# Holding a greasy patch ringed by charge: a minibinder against a LuxR-type regulator

The site poses a mixed chemical problem. Its middle is greasy, with M38, F42, L44, I45, F47 and I55 of the target close together, but charged residues surround it: K34, E41, D54 and R57. A binder has to bury the first group without leaving the second unanswered. The target is a LuxR C-terminal-related transcriptional regulator from Citrobacter, perhaps just one domain of it.

Target sequence: MSGNESVTVMDSQRYPKVTLNVSISPWVADVLNKKEYMVLEFLLIGFNVKTISDIQRGNIKTISSRKMSIYRKLSIISDTTLYRDLLEQNAIVLSKLDI

The binder was a 67-residue minibinder.

Starting binder sequence: DERLERAAEIFRSAIEKGATDFEKIFEALKSEFGFTDVEVLSAGVDLFDDFSPEQQEAFLEAAKRLQ

Co-folded model of the target and the binder:
């Protein structure tokens, strides 16, 4: 389960469910190469490095290196701060999903 | 592999038609051809650059729902 969900409650009857759409800002495509950009997309969905390597049919060390390059280029401190760090840079935008 | 070629044909058809309902495509690939979630995503990623921007967004949204 991704730790990147902003507001998803276990009991929706007590806590209204809020589902957010995550969009990567256009300028990020100028900073990351295409391979890195796709890794970021999957990280934001919540896939781990192993799953991403399976999807892209890549070596897990290669995907991990791309993840570290993304973190360096976008000043992401850690997995747990991924969303916060991206929001502070306006690298992602959150919006409410339409039903 | 013949399954992968069929998936490519399905995604190419979706590209030509401008289709955005990738959840239906994923379910068809899984039910008719036995793909796993990872396999459907891998097949779509192979053609991702050929999707329109609208289709790219729809593909990723459908991928999110596989979680």
């Amino acid at each position: 389960m991704s730790g990147n969900e902003s507001v998803t409650v276990m009991d929706s009857q007590r806590y209204p469910k809020v589902t957010l759409n995550v969009s990567i800002s256009p300028w990020v495509a100028d900073v990351l190469n295409k391979k890195e950009y796709m890794v970021l997309e999957f990280l934001l969905i919540g896939f781990n490095v192993k799953t991403i390597s399976d999807i892209q049919r890549g070596n897990i060390k290669t995907i991990s290196s791309r993840k570290m390059s993304i973190y360096r280029k976008l000043s992401i401190i850690s997995d747990t701060t991924l969303y916060r760090d991206l929001l502070e840079q306006n690298a992602i935008v959150l919006s409410k999903l339409d039903i | 592999d013949e399954r992968l070629e069929r998936a490519a044909e399905i995604f190419r058809s979706a590209i030509e038609k401008g289709a955005t309902d990738f959840e239906k495509i994923f379910e068809a690939l899984k039910s008719e051809f036995g793909f796993t979630d990872v396999e459907v995503l891998s097949a779509g990623v192979d053609l991702f650059d050929d999707f329109s921007p609208e289709q790219q967004e729809a593909f990723l949204e459908a991928a999110k729902r596989l979680q």

Its helix 3 did most of the work. V38, L41, V45 and F48 gave it a greasy face, S42 hydrogen-bonded to R57 and to the backbone of I55, and D46 formed a salt bridge with R57. From helix 4, L60 lay against E41 and K64 against I45, while Q67, in the end loop, covered I45 and F47. Every structure and every outcome here was computed by a prediction model; no binding was measured in the laboratory.

1. The first mutant carried D49->W, on binder helix 3. The predicted effect was strongly negative. D49 had sat near the target's K34 with little real contact, and with W49 the model found no placement it trusted. A plausible reason is that a bulky, uncharged ring replaced a negative charge close to a positive one. D49 stayed.

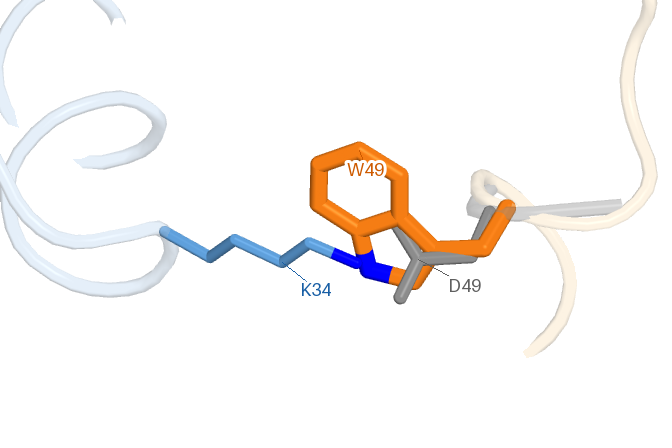
D49->W near target residue K34, with the old side chain gray, the new one orange, the target blue, and the mutant laid onto the earlier design's pose. These views use one predicted model apiece and draw its polar contacts as dashes; the description keeps to bonds found in a majority of the models.

2. Next came L4->I, on helix 1. This edit was predicted to improve binding, by a plain margin. Yet neither L4 nor I4 had a steady contact with the target, so the contacts do not explain the gain. I4 was carried forward.

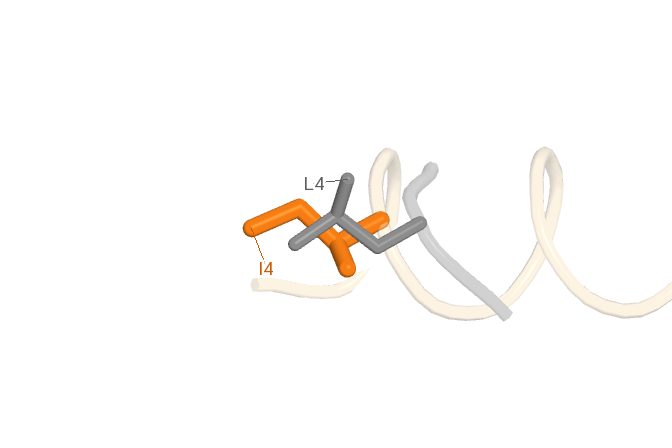
L4->I on binder helix 1, with no target residue close enough to be drawn.

3. Q67->L changed the binder's last residue. Binding was predicted to be severely impaired. Q67 had rested on I45 and F47 and hydrogen-bonded to the backbone of G46; L67 left no reliable pose to read. Leucine is greasy enough for I45 and F47, but its side chain cannot hydrogen-bond, which may be what cost it. Q67 was kept.

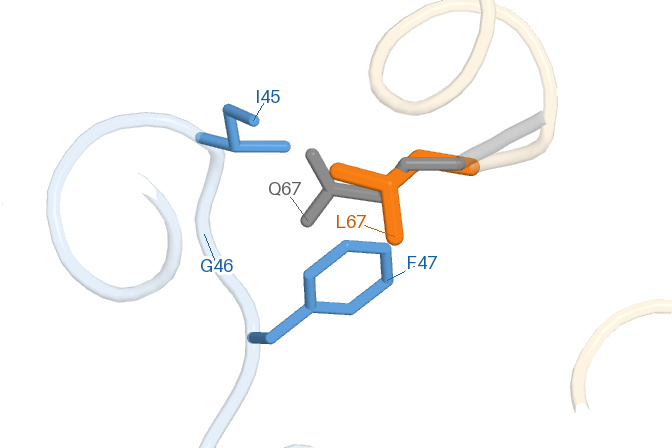
Q67->L beside target residues I45, G46 and F47.

4. The same position then received Q67->S. The predicted effect was negative again, though less drastic. S67 still touched I45 and F47, and its side chain hydrogen-bonded to the backbone of I45 instead of G46. Since the kinds of contact survived, serine's smaller size is the likeliest shortfall. Q67 remained.

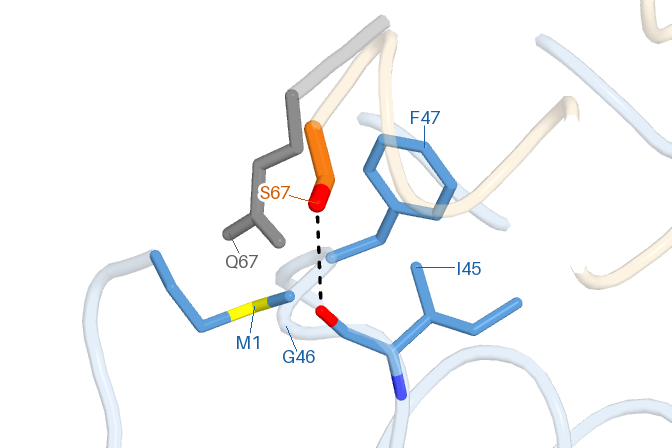
Q67->S beside target residues M1, I45, G46 and F47.

5. K64->E reversed a charge on helix 4. It was predicted to impair binding badly. K64 had lain against S6 and I45 of the target, and no dependable pose was found for E64. The target's acidic E41 is in this neighborhood, touched by L60 one helical turn away, so a second negative charge was probably unwelcome. The best design so far still had K64.

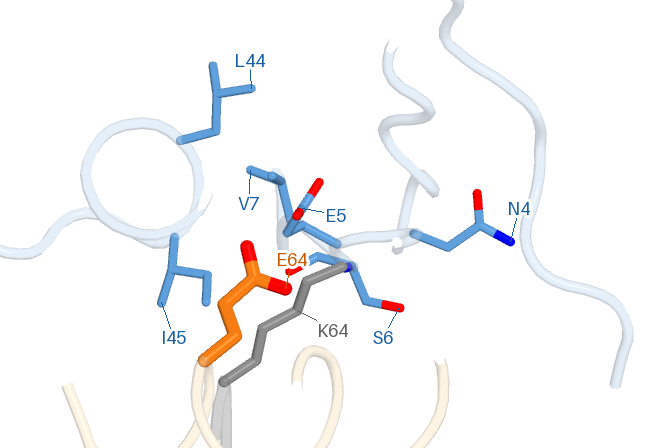
K64->E near target residues S6, L44 and I45, with the mutant laid onto the earlier design's pose.

6. D46->E, on helix 3, kept the charge and lengthened the side chain. Even so, the predicted effect was strongly negative. D46 had paired with the target's R57, whereas E46 gave no trustworthy pose. Charge alone was evidently not enough; the extra length may not have fitted. D46 stayed.

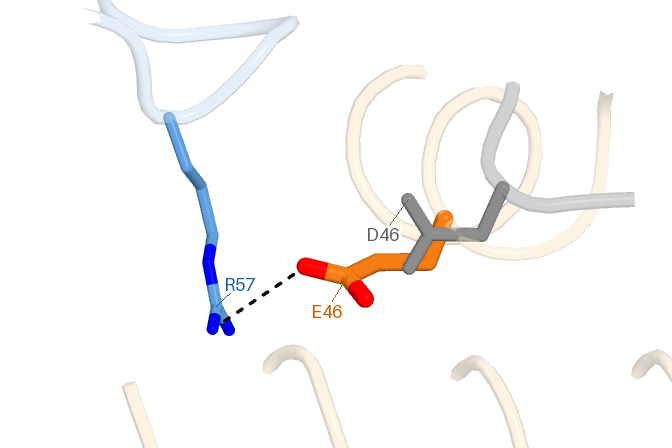
D46->E facing target residue R57.

7. L41->M swapped one greasy side chain for another on helix 3. Binding was predicted to be much impaired. L41 had been nestled against F47 and I55, and the model could not place M41 with confidence. Methionine is similarly greasy but more flexible and differently shaped, so shape may have mattered here. L41 was retained.

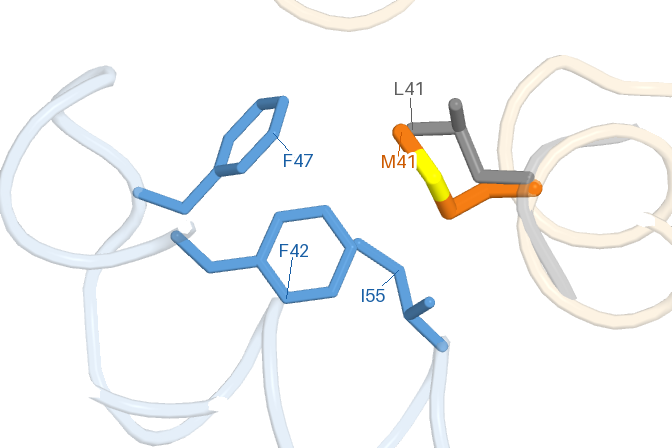
L41->M near target residues F42, F47 and I55, with the mutant laid onto the earlier design's pose.

8. Two helix 3 edits came together in S42->T + D46->I. The pair was predicted to be far worse than the best design so far. S42 had hydrogen-bonded to R57 and the backbone of I55, and D46 had held R57 by charge; neither replacement gave a pose worth reading. Isoleucine cannot form a salt bridge, a likely part of the loss, but the trial cannot separate the two edits. Both were dropped.

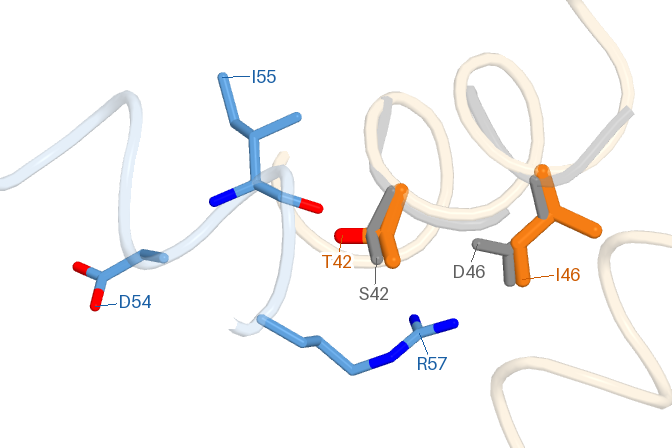
S42->T + D46->I near target residues D54, I55 and R57, with the mutant laid onto the earlier design's pose.

9. E57->D + K64->Y altered helix 4 twice. Together they were predicted to improve binding, plainly rather than dramatically. E57 had only brushed S2 and N4, while D57 hydrogen-bonded to S2. Y64 kept the contact with I45 but lost the one with S6. An aromatic ring suits a greasy neighbor like I45, though the credit cannot be divided. D57 and Y64 joined I4 in the new best design.

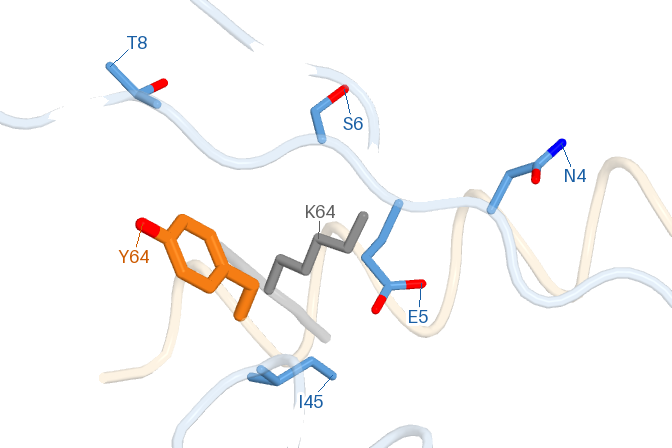
K64->Y near target residues S6 and I45.

10. F48->L trimmed an aromatic residue on helix 3. The predicted effect was strongly negative. Both F48 and L48 rested on the target's M38, and L60 even picked up F42, so the listed contacts do not account for the drop. Leucine's smaller, non-aromatic side chain may have filled the space less well. F48 was kept.

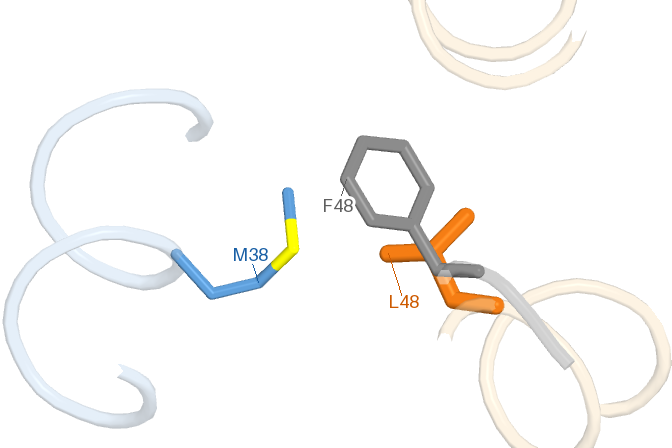
F48->L against target residue M38.

11. F48->V + Q67->Y changed helix 3 and the end loop at once. This mutant, too, was predicted to bind much more poorly. F48 had covered M38; Q67 had touched I45 and F47 and hydrogen-bonded to the backbone of I45. Neither new residue could be placed reliably. Valine is much smaller than phenylalanine, which may have hurt, but the share owed to Y67 is unknown. Neither edit was carried forward.

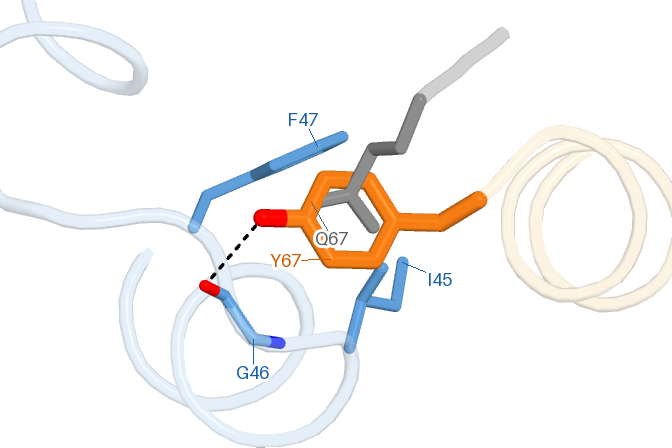
Q67->Y beside target residues I45, G46 and F47.

12. L60->W put a large aromatic residue on helix 4. The predicted gain was large. L60 had touched only E41, whereas W60 spread over M38, E41, F42 and I45. Nearby, V45 now reached M38, and Y64 hydrogen-bonded to E41 and touched L44. The likeliest reason is size: a broad, mostly greasy ring system could cover far more of the patch. W60 was carried forward with I4, D57 and Y64.

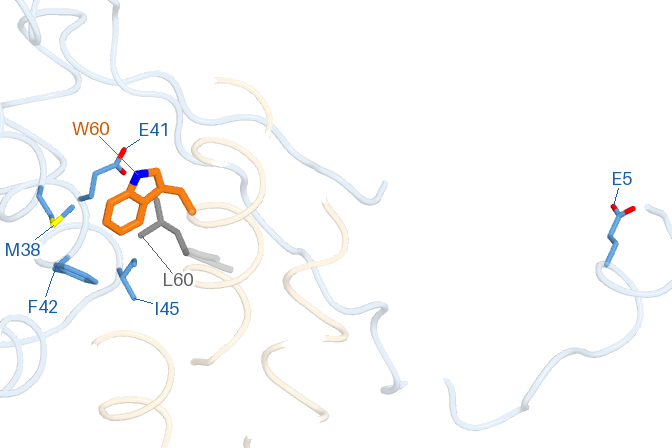
L60->W over target residues M38, E41, F42 and I45.

13. F48->M + Y64->T was tried on that design. Binding was predicted to suffer heavily. M48 still lay on M38, but T64 only grazed S6 and I45, where Y64 had contacted L44 and I45 and hydrogen-bonded to E41. A new contact from Q56 to the target's M1 did not make up for it. Threonine's small size fits the lost contacts, although F48->M may have contributed. F48 and Y64 stayed.

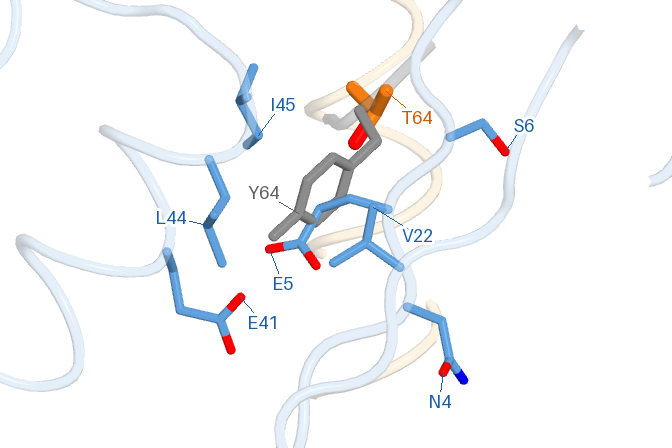
Y64->T near target residues E41, L44 and I45.

14. S42->H + F48->I came next, both on helix 3. The pair was predicted to be far worse. The old S42 had its hydrogen bonds to R57 and the I55 backbone, and F48 had its contact with M38; the mutant had no pose firm enough to compare. Histidine is much bulkier than serine and may have crowded the site, but the edits were not tested apart. Neither was kept.

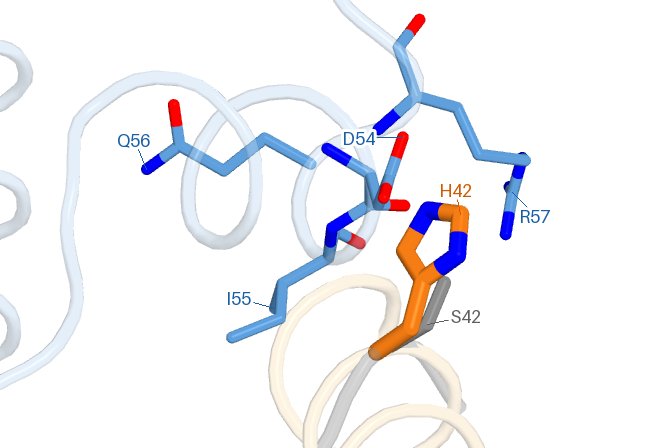
S42->H near target residues D54, I55, Q56 and R57, with the mutant laid onto the earlier design's pose.

15. V38->A + L41->F reshaped the greasy face of helix 3. The predicted effect was strongly negative. V38 had covered D54 and I55, and L41 had covered F47 and I55; the replacements yielded no confident placement. One side chain shrank and the other grew, so a poorer fit is a reasonable guess, with no way to apportion it. V38 and L41 remained.

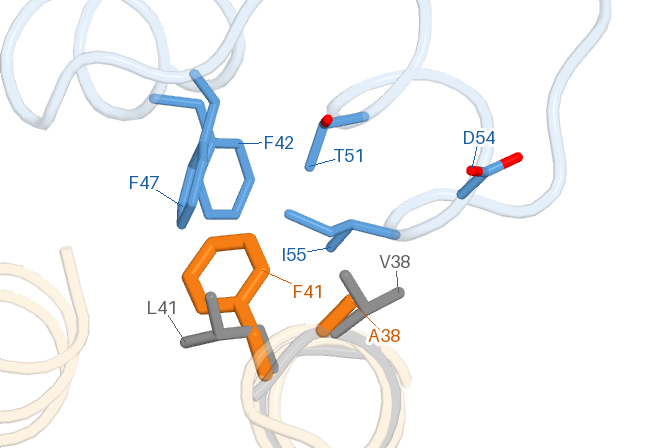
V38->A + L41->F near target residues F47, D54 and I55, with the mutant laid onto the earlier design's pose.

16. S42->A + F48->W was also made on helix 3. It was predicted to impair binding, clearly but less severely than many edits here. W48 kept the contact with M38. A42 still touched I55 but lost the hydrogen bonds to R57 and to the I55 backbone, as alanine's side chain can form none. That loss probably mattered, though W48 may have shared the blame. The best design so far stood.

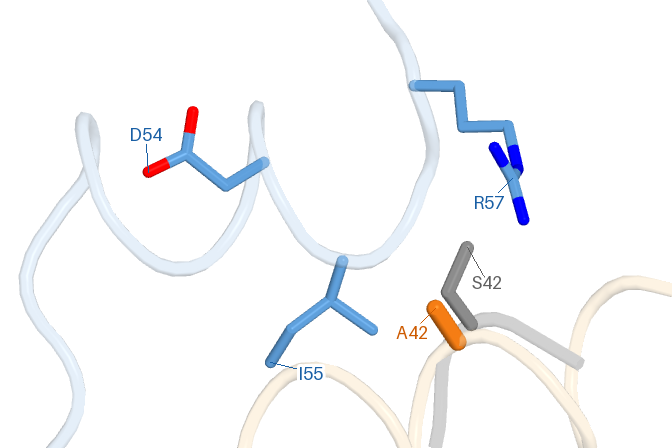
S42->A near target residues D54, I55 and R57.

The overall best was therefore the mutant that gained W60, carrying I4, D57, W60 and Y64. It was predicted to be far better than the starting design, with a confidently modelled interface. In it, D49 also formed a salt bridge with K34.

Final binder sequence: DERIERAAEIFRSAIEKGATDFEKIFEALKSEFGFTDVEVLSAGVDLFDDFSPEQQDAFWEAAYRLQ

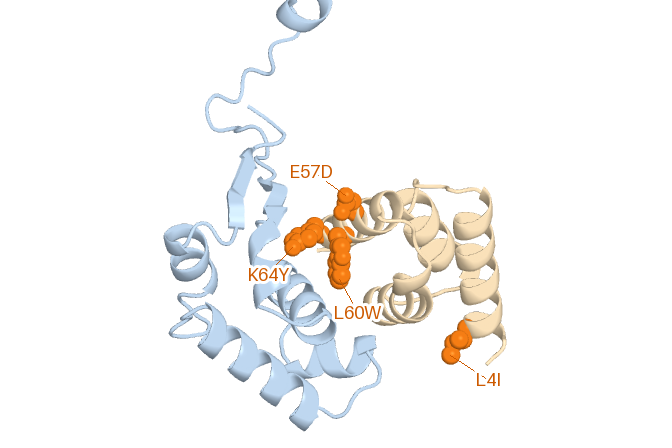
The whole final complex, with the target pale blue, the binder pale orange, and the side chains that differ from the start shown as orange spheres.

So what does this target want from a binder? The predictions favor a broad aromatic residue at 60, where tryptophan covered M38, E41, F42 and I45, and this is the clearest lesson because the edit was tested alone. They also favor tyrosine at 64, which can meet L44 and I45 while hydrogen-bonding to E41, though its arrival and its removal each came with another edit. Glutamate there is best avoided.

On helix 3, the predictions favor leucine at 41 against F47 and I55, and aspartate at 46 for R57; even the close substitutes methionine and glutamate fared badly. Keep phenylalanine at 48: leucine failed alone, and valine, methionine, isoleucine and tryptophan all lost in company. Small, hydrogen-bonding serine at 42 and valine at 38 look worth keeping, but their replacements were only tested in pairs. Aspartate at 49 suits K34, and tryptophan there should be avoided.

At 67, glutamine combines reach with polarity, and neither leucine nor serine matched it in the predictions. The gain from I4 remains unexplained, a reminder that not every predicted improvement can be read from the interface.